Tuning a nanobody against a Meiothermus cupredoxin domain

An isoleucine on a target loop is the landmark of this site, met by aliphatic, aromatic and polar side chains of the starting nanobody. The target is a cupredoxin domain-containing protein from Meiothermus, possibly just one domain of it.

Target sequence: MRITGLMPLLLWLVSCGEFTNPNPGACQVVRMVSTQTGFRLANSNSANVSVKAGGCVEFVNDDANSVHNAQSRPGAPSNLAFNTAILTRDQSQKVVFNIVGEVEYICGVGSHATTMNGRITVQP

Starting nanobody: QVQLVESGGGLVQAGGSLRLSCAASGRTSNISLYAWFRQAPGKEREFVAAVTSKDITEYADSVKGRFTISRDNAKNTVFLQMNSLKPEDTAVYYCAAQRRLSGPETTQPEQYWGQGTQVTVSS

Here is the predicted structure of the unmutated complex.
Amino acid sequence: MRITGLMPLLLWLVSCGEFTNPNPGACQVVRMVSTQTGFRLANSNSANVSVKAGGCVEFVNDDANSVHNAQSRPGAPSNLAFNTAILTRDQSQKVVFNIVGEVEYICGVGSHATTMNGRITVQP
Amino acid sequence: QVQLVESGGGLVQAGGSLRLSCAASGRTSNISLYAWFRQAPGKEREFVAAVTSKDITEYADSVKGRFTISRDNAKNTVFLQMNSLKPEDTAVYYCAAQRRLSGPETTQPEQYWGQGTQVTVSS
Repeated sequence: MRITGLMPLLLWLVSCGEFTNPNPGACQVVRMVSTQTGFRLANSNSANVSVKAGGCVEFVNDDANSVHNAQSRPGAPSNLAFNTAILTRDQSQKVVFNIVGEVEYICGVGSHATTMNGRITVQP
Repeated sequence: QVQLVESGGGLVQAGGSLRLSCAASGRTSNISLYAWFRQAPGKEREFVAAVTSKDITEYADSVKGRFTISRDNAKNTVFLQMNSLKPEDTAVYYCAAQRRLSGPETTQPEQYWGQGTQVTVSS
């Protein structure tokens, strides 16, 4: 058996004694700003978010004028597919991404996908 | 706990109208959103319409101008008025509700689903 051999992946990323979910409340935060503006990371002007495998994204609805969700674009690989609930103002939902890969995400409410889309990159 | 019971489905000819109702019972004081979804045989469930506790509404493009979502807070009931029905509207229609949790709870909303009501539109 085996060494899980994957621990040398990135030495500065591997924390001794933290094999469980080490960041239960520390997600990358993506704001749903408005239908027109779309998704934005809390600390940048981008809708494109990177997380490490096992990390999470927290989608937060900051739009007082509409409801939104975040979901993988239809046709995404099943191991990267996700779909949040429809969120009202100030509600949020965390999604954990365990599989390395890349997935496009949208808001599936009404016609919002036209302006509300982005990309999630899950890194080793 | 929230229970949702849909009613008002049935068989109708194309061009006709139906009004669906969804009665909510149980812990309804913190419901933040009601929604209708539908699922045709062999297809994925799709969003139809939503209304919030502040009367913000959203509709799928395929139903805009034909369907109207509304609610009666005194009766904890949400409605879907469906006009100008097409055979493509044939599906099981599901009512959904989300409760906003108070206090230091998780950020994930509680979702509740009804058992569905069949709508069949014949040409």

That isoleucine is the target's Ile86. Numbering runs sequentially along each chain and follows no antibody scheme. Every structure and every change in binding here is a computational prediction, unconfirmed by measurement. Each step makes substitutions in the reference, meaning the best binder design so far, and is compared with it.

1. Q: The binder's Leu33, in CDR1, rests against the target's Val67, Ile86 and Thr88. What does Leu33 to Phe mean for binding? A: Greatly reduced binding is predicted, and Leu stays. No reliable pose emerges, perhaps because a rigid ring cannot fit where leucine does.

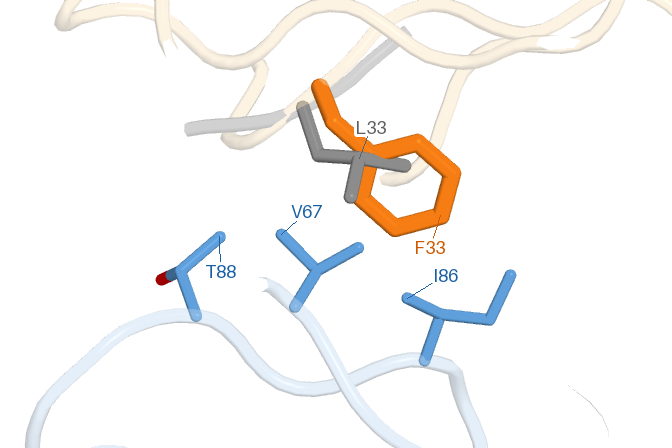
Leu33 to Phe, with the old side chain in gray, the new one in orange, and target Val67, Ile86 and Thr88 in blue. Here and below, any dashes link polar atoms that lie close in one sampled model; the description keeps to bonds found in a majority of the models.

2. Q: At the same patch, is the Leu33 to Lys variant worse at binding than the reference? A: Yes, it is predicted to be far worse, and is dropped. Again the complex has no dependable arrangement. A charged amine is probably costly to bury against valine and isoleucine.

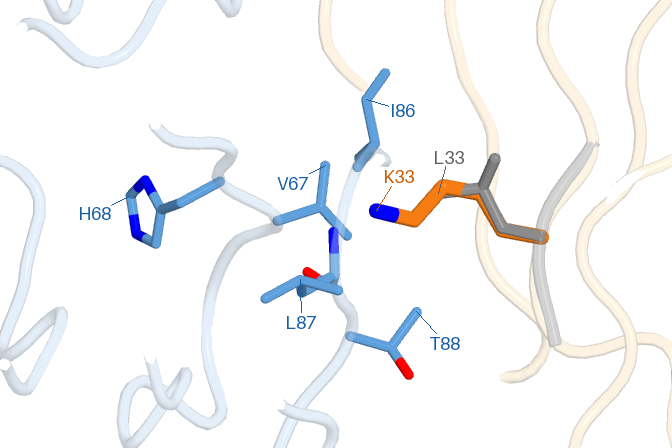
Leu33 to Lys, laid onto the earlier pose, near target Val67, Ile86 and Thr88.

3. Q: Glu58 in CDR2 hydrogen-bonds to the target's Ser66 and His112 and touches its Val109, while Thr107 in CDR3 hydrogen-bonds to target Ser92. How does affinity change with Glu58 to Tyr plus Thr107 to Tyr? A: Predicted affinity falls steeply, so the reference stands. The variant cannot be placed with confidence. Bulky rings may disrupt closely fitted polar contacts, though either substitution could be responsible.

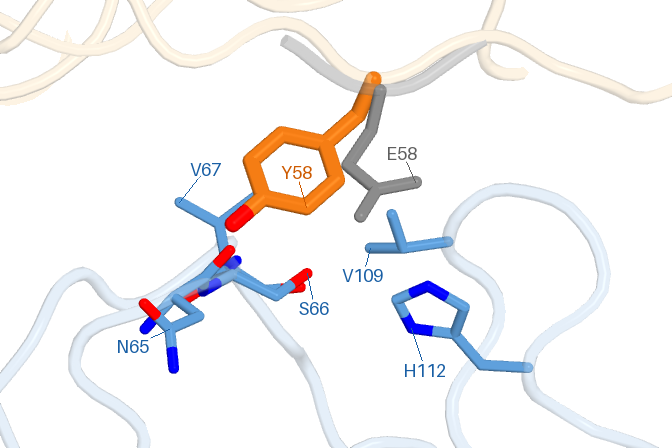
Glu58 to Tyr, laid onto the earlier pose, near target Ser66, Val109 and His112.

4. Q: Gln108 in CDR3 lies against target Gln93. Is the Gln108 to Thr variant going to bind worse? A: No, it is predicted to bind better, and becomes the reference. Thr108 keeps the Gln93 contact and hydrogen-bonds to the backbone of target Ser92 through its own backbone and side chain. Binder Pro109 also reaches target Gln91. Threonine, branched at its beta carbon, favors an extended backbone, which may help it pair with this target strand.

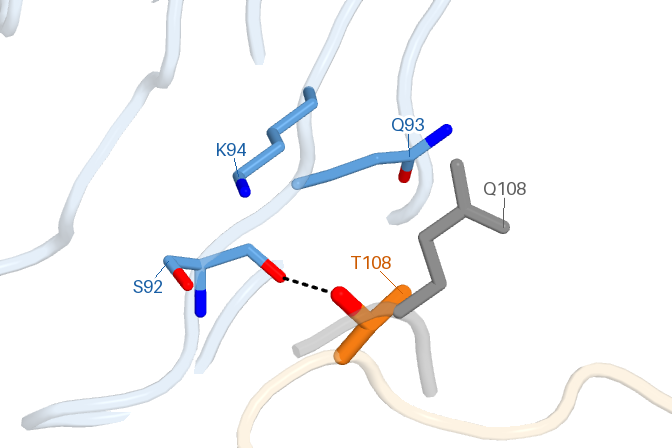
Gln108 to Thr beside target Ser92, Gln93 and Lys94.

5. Q: Binder Thr107 now holds target Ser92 through backbone and side-chain hydrogen bonds. Is binding better after Thr107 to Ser, or not? A: Not better; it is predicted to be about unchanged, so Thr stays. Serine makes the same bonds, suggesting that threonine's methyl group adds little here.

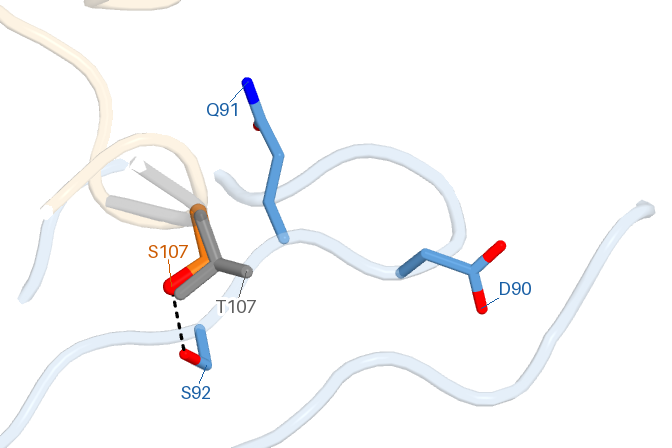
Thr107 to Ser beside target Asp90, Gln91 and Ser92.

6. Q: Pro109 in CDR3 nestles against target Leu87 and Gln91. What is the consequence of Pro109 to Trp? A: Reduced binding is predicted, and Pro stays. The pose shifts, with tryptophan lying on target Asn83, Thr84 and Ala85 and making a backbone hydrogen bond to Asn83. Binder Thr107 loses its bonds to target Ser92, and binder Arg100 leaves target Gln91. Accommodating the large ring seems to cost the strand pairing.

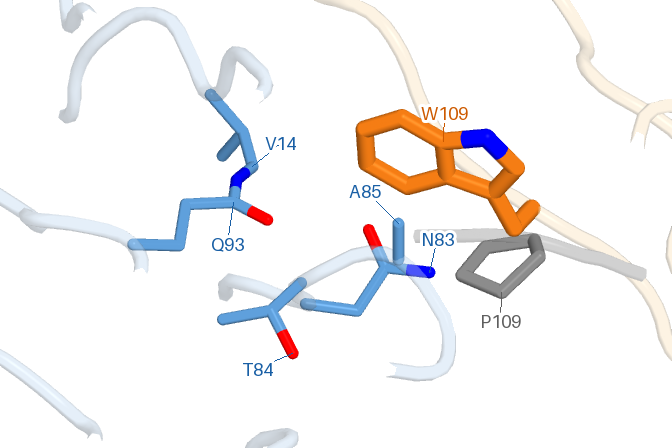
Pro109 to Trp, with the old binder laid onto the new pose, near target Asn83, Thr84 and Ala85.

7. Q: Ile56 in CDR2 touches target Asn65, and binder Pro109 still meets target Leu87 and Gln91. Is the variant with Ile56 to Ser and Pro109 to Thr worse than the reference? A: Yes, its computed binding is far worse, and neither substitution is kept. No trustworthy pose is found. Each trades a nonpolar side chain for a polar one, which may weaken packing, but their effects cannot be separated.

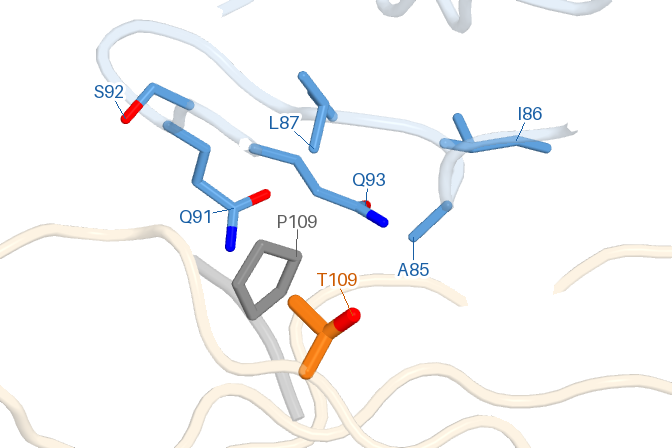
Pro109 to Thr near target Ala85, Leu87, Gln91 and Gln93.

8. Q: Gln98 in CDR3 leans on target Ile86 and hydrogen-bonds to its backbone. How does affinity respond to Gln98 to Ile? A: Predicted affinity holds about steady, so the reference stays. Isoleucine only grazes target Ala85, Ile86 and Gln91. Binder Pro109 gains contact with target Ala85 and Gln93, while binder Thr107 and Thr108 lose hydrogen bonds to target Ser92. The gains and losses may cancel.

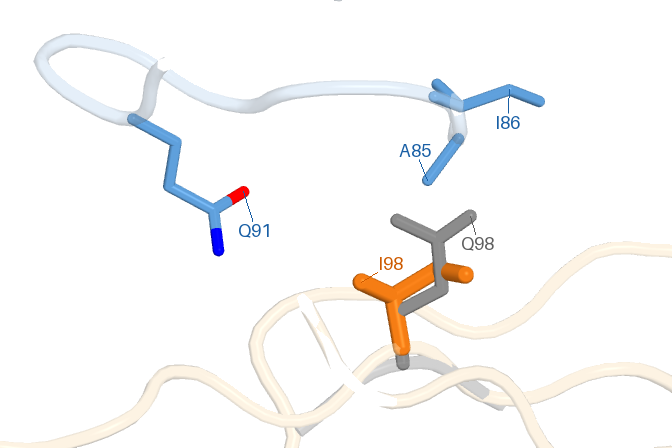
Gln98 to Ile, with the old binder laid onto the new pose, near target Ala85, Ile86 and Gln91.

9. Q: Ser32 in CDR1 just brushes target Thr88 and Gln91, and binder Gln98 still holds target Ile86. Is binding better after Ser32 to Thr with Gln98 to Val, or not? A: Better, the prediction says, and both are carried forward. Thr32 settles against target Thr88, and Val98 against target Ala85. Binder Gln111 takes over bonding to the Ile86 backbone, and binder Pro109 reaches target Ala85 and Gln93, although some hydrogen bonds to target Ser92 go. Snugger packing may explain the gain, but neither substitution can claim it alone.

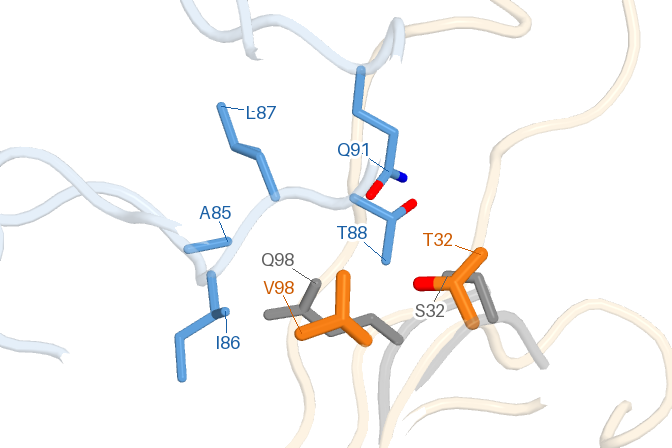
Gln98 to Val and Ser32 to Thr near target Ala85, Ile86, Thr88 and Gln91.

10. Q: Binder Leu33 still sits against target Val67, Ile86 and Thr88. What does Leu33 to Met do to binding? A: Sharply reduced binding is predicted, so Leu remains. Methionine keeps only the Ile86 contact. Binder Asp61 gains target Ser111, while binder Pro109 loses target Gln93. Taken with Phe and Lys, this suggests that leucine's compact, branched shape matters as well as its hydrophobicity.

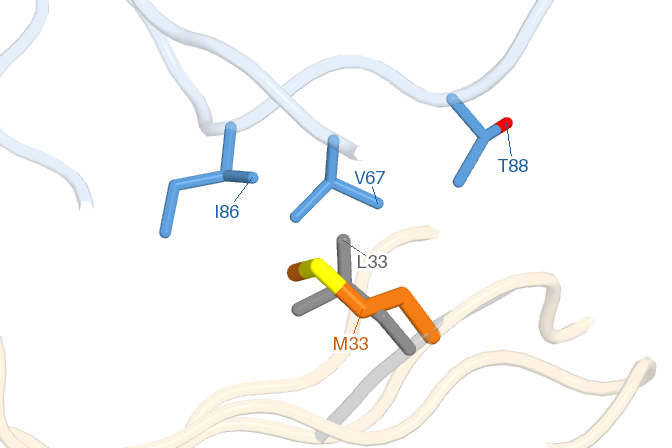
Leu33 to Met beside target Val67, Ile86 and Thr88.

11. Q: Lys54 in CDR2 has no consistent contact with the target. Is the Lys54 to Arg variant worse at binding than the reference? A: No, it is predicted to be roughly equivalent, and Lys stays. The arginine lies near the like-charged target Arg89. Exchanging one positive residue for another at the rim probably changes little.

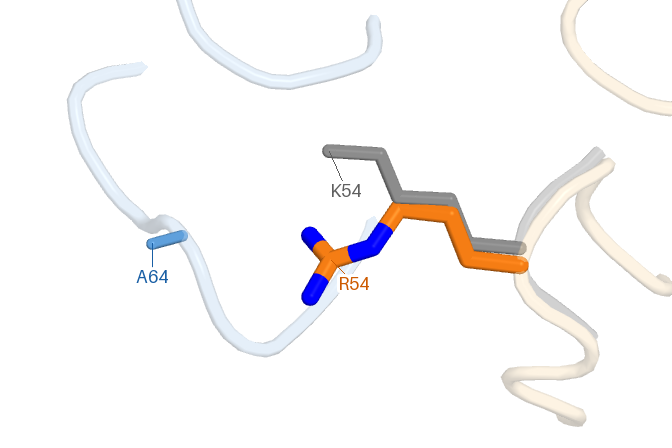
Lys54 to Arg, shown with target Ala64.

12. Q: Binder Pro109 now touches target Ala85, Leu87 and Gln93. Is the Pro109 to Val variant going to bind worse? A: No, better binding is predicted, making this the new reference. The valine rests on target Gln91, and binder Thr32 loses its packing against target Thr88. These contacts do not explain the gain. Possibly a small, strand-favoring residue relaxes proline's backbone constraint without tryptophan's bulk.

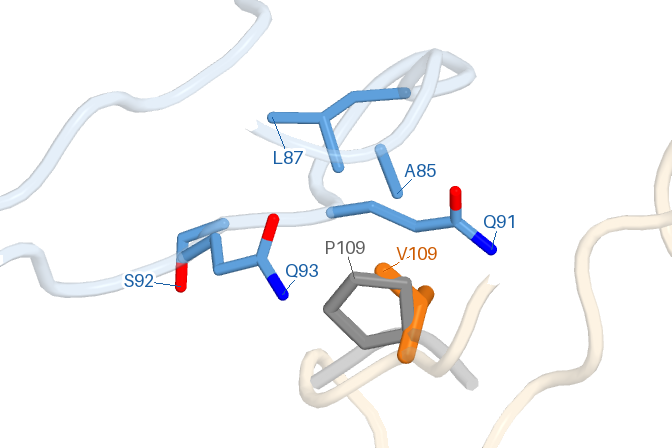
Pro109 to Val near target Ala85, Leu87, Gln91 and Gln93.

13. Q: Binder Val98 sits against target Ala85. What happens to affinity with Val98 to Trp? A: Predicted affinity falls a long way, and Val is retained. No convincing pose remains. A space that accepts Gln, Ile and Val is probably too tight for an indole ring.

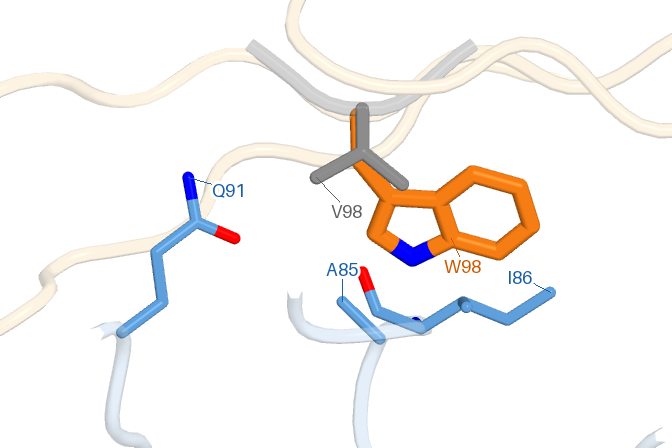
Val98 to Trp, laid onto the earlier pose, near target Ala85, Ile86 and Gln91.

14. Q: In the current reference, binder Thr107 touches target Asp90 and bonds to target Ser92 through backbone and side chain. Is Thr107 to Ser going to bind worse in this setting? A: No, it is expected to bind about equally, and Thr stays. Serine loses the Asp90 contact but preserves the hydrogen bonds, so the methyl group again looks dispensable.

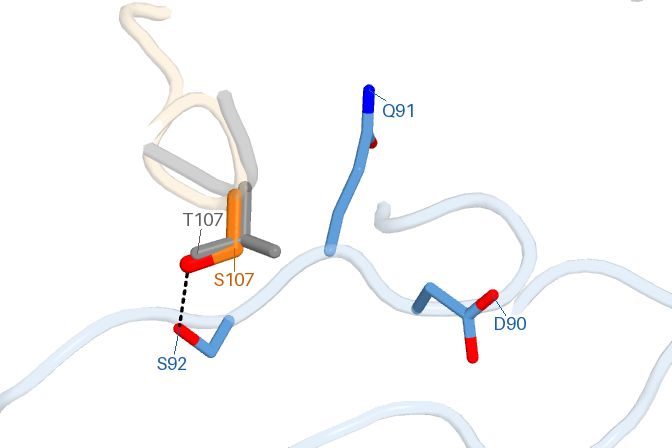
Thr107 to Ser, with the old binder laid onto the new pose, beside target Asp90, Gln91 and Ser92.

15. Q: The binder's Val98 meets target Ala85, and its Val109 meets target Gln91. Is binding better after Val98 to Gln with Val109 to Ile, or not? A: Not better; it is predicted to be far worse, and the reference stands. Gln98 regains its packing and backbone hydrogen bond at target Ile86, while binder Gln111 loses its bond there. Ile109 touches target Ala85 and Gln91, and binder Glu58, Asp61 and Arg100 also add contacts. The contacts do not account for so large a fall, and neither substitution is tested alone.

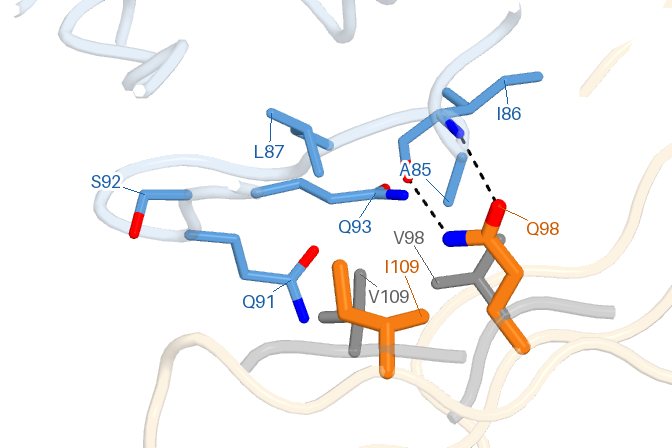
Val109 to Ile and Val98 to Gln near target Ala85, Ile86 and Gln91.

The best design overall comes from step 12, with far better predicted binding than the start. It carries Ser32 to Thr, Gln98 to Val, Gln108 to Thr and Pro109 to Val, and its interface is modelled with confidence.

Final nanobody: QVQLVESGGGLVQAGGSLRLSCAASGRTSNITLYAWFRQAPGKEREFVAAVTSKDITEYADSVKGRFTISRDNAKNTVFLQMNSLKPEDTAVYYCAAVRRLSGPETTTVEQYWGQGTQVTVSS

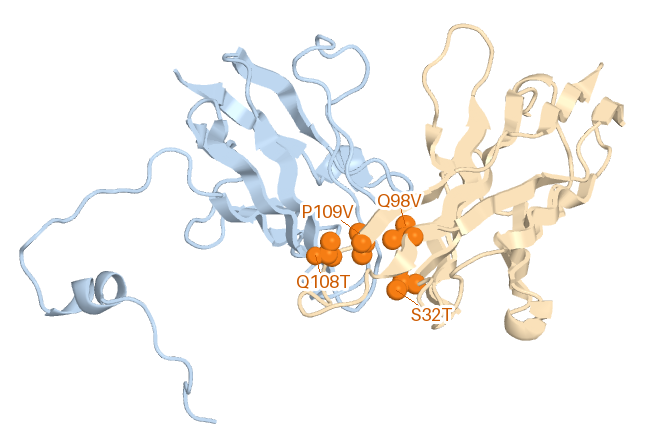
The final complex, with the target in pale blue, the binder in pale orange, and side chains that differ from the start as orange spheres.

What does this target want from a binder? The predictions favor a hydrophobic cradle around its Ile86, built from the binder's Leu33 and framework residues Phe37 and Phe47, with binder Gln111 bonding to the Ile86 backbone. Position 33 looks especially strict, preferring leucine to the aromatic, charged and unbranched alternatives tried.

In CDR3, the predictions favor compact side chains: Thr or Ser at 107 to bond with target Ser92, Thr at 108, and Val at 109 against target Gln91. Binder Val98, on target Ala85, is favored together with binder Thr32, which ends up hydrogen-bonded to target Gln91. Polar contacts complete the modelled interface, with binder Glu58 bonding to target Ser66 and His112, and binder Glu44 to the backbone of target Gly75.

The predictions argue against tryptophan at binder positions 98 and 109. They also disfavor Tyr58 with Tyr107, Ser56 with Thr109, and Gln98 with Ile109, though only as pairs. On this surface, a close fit appears to count for more than a bigger side chain.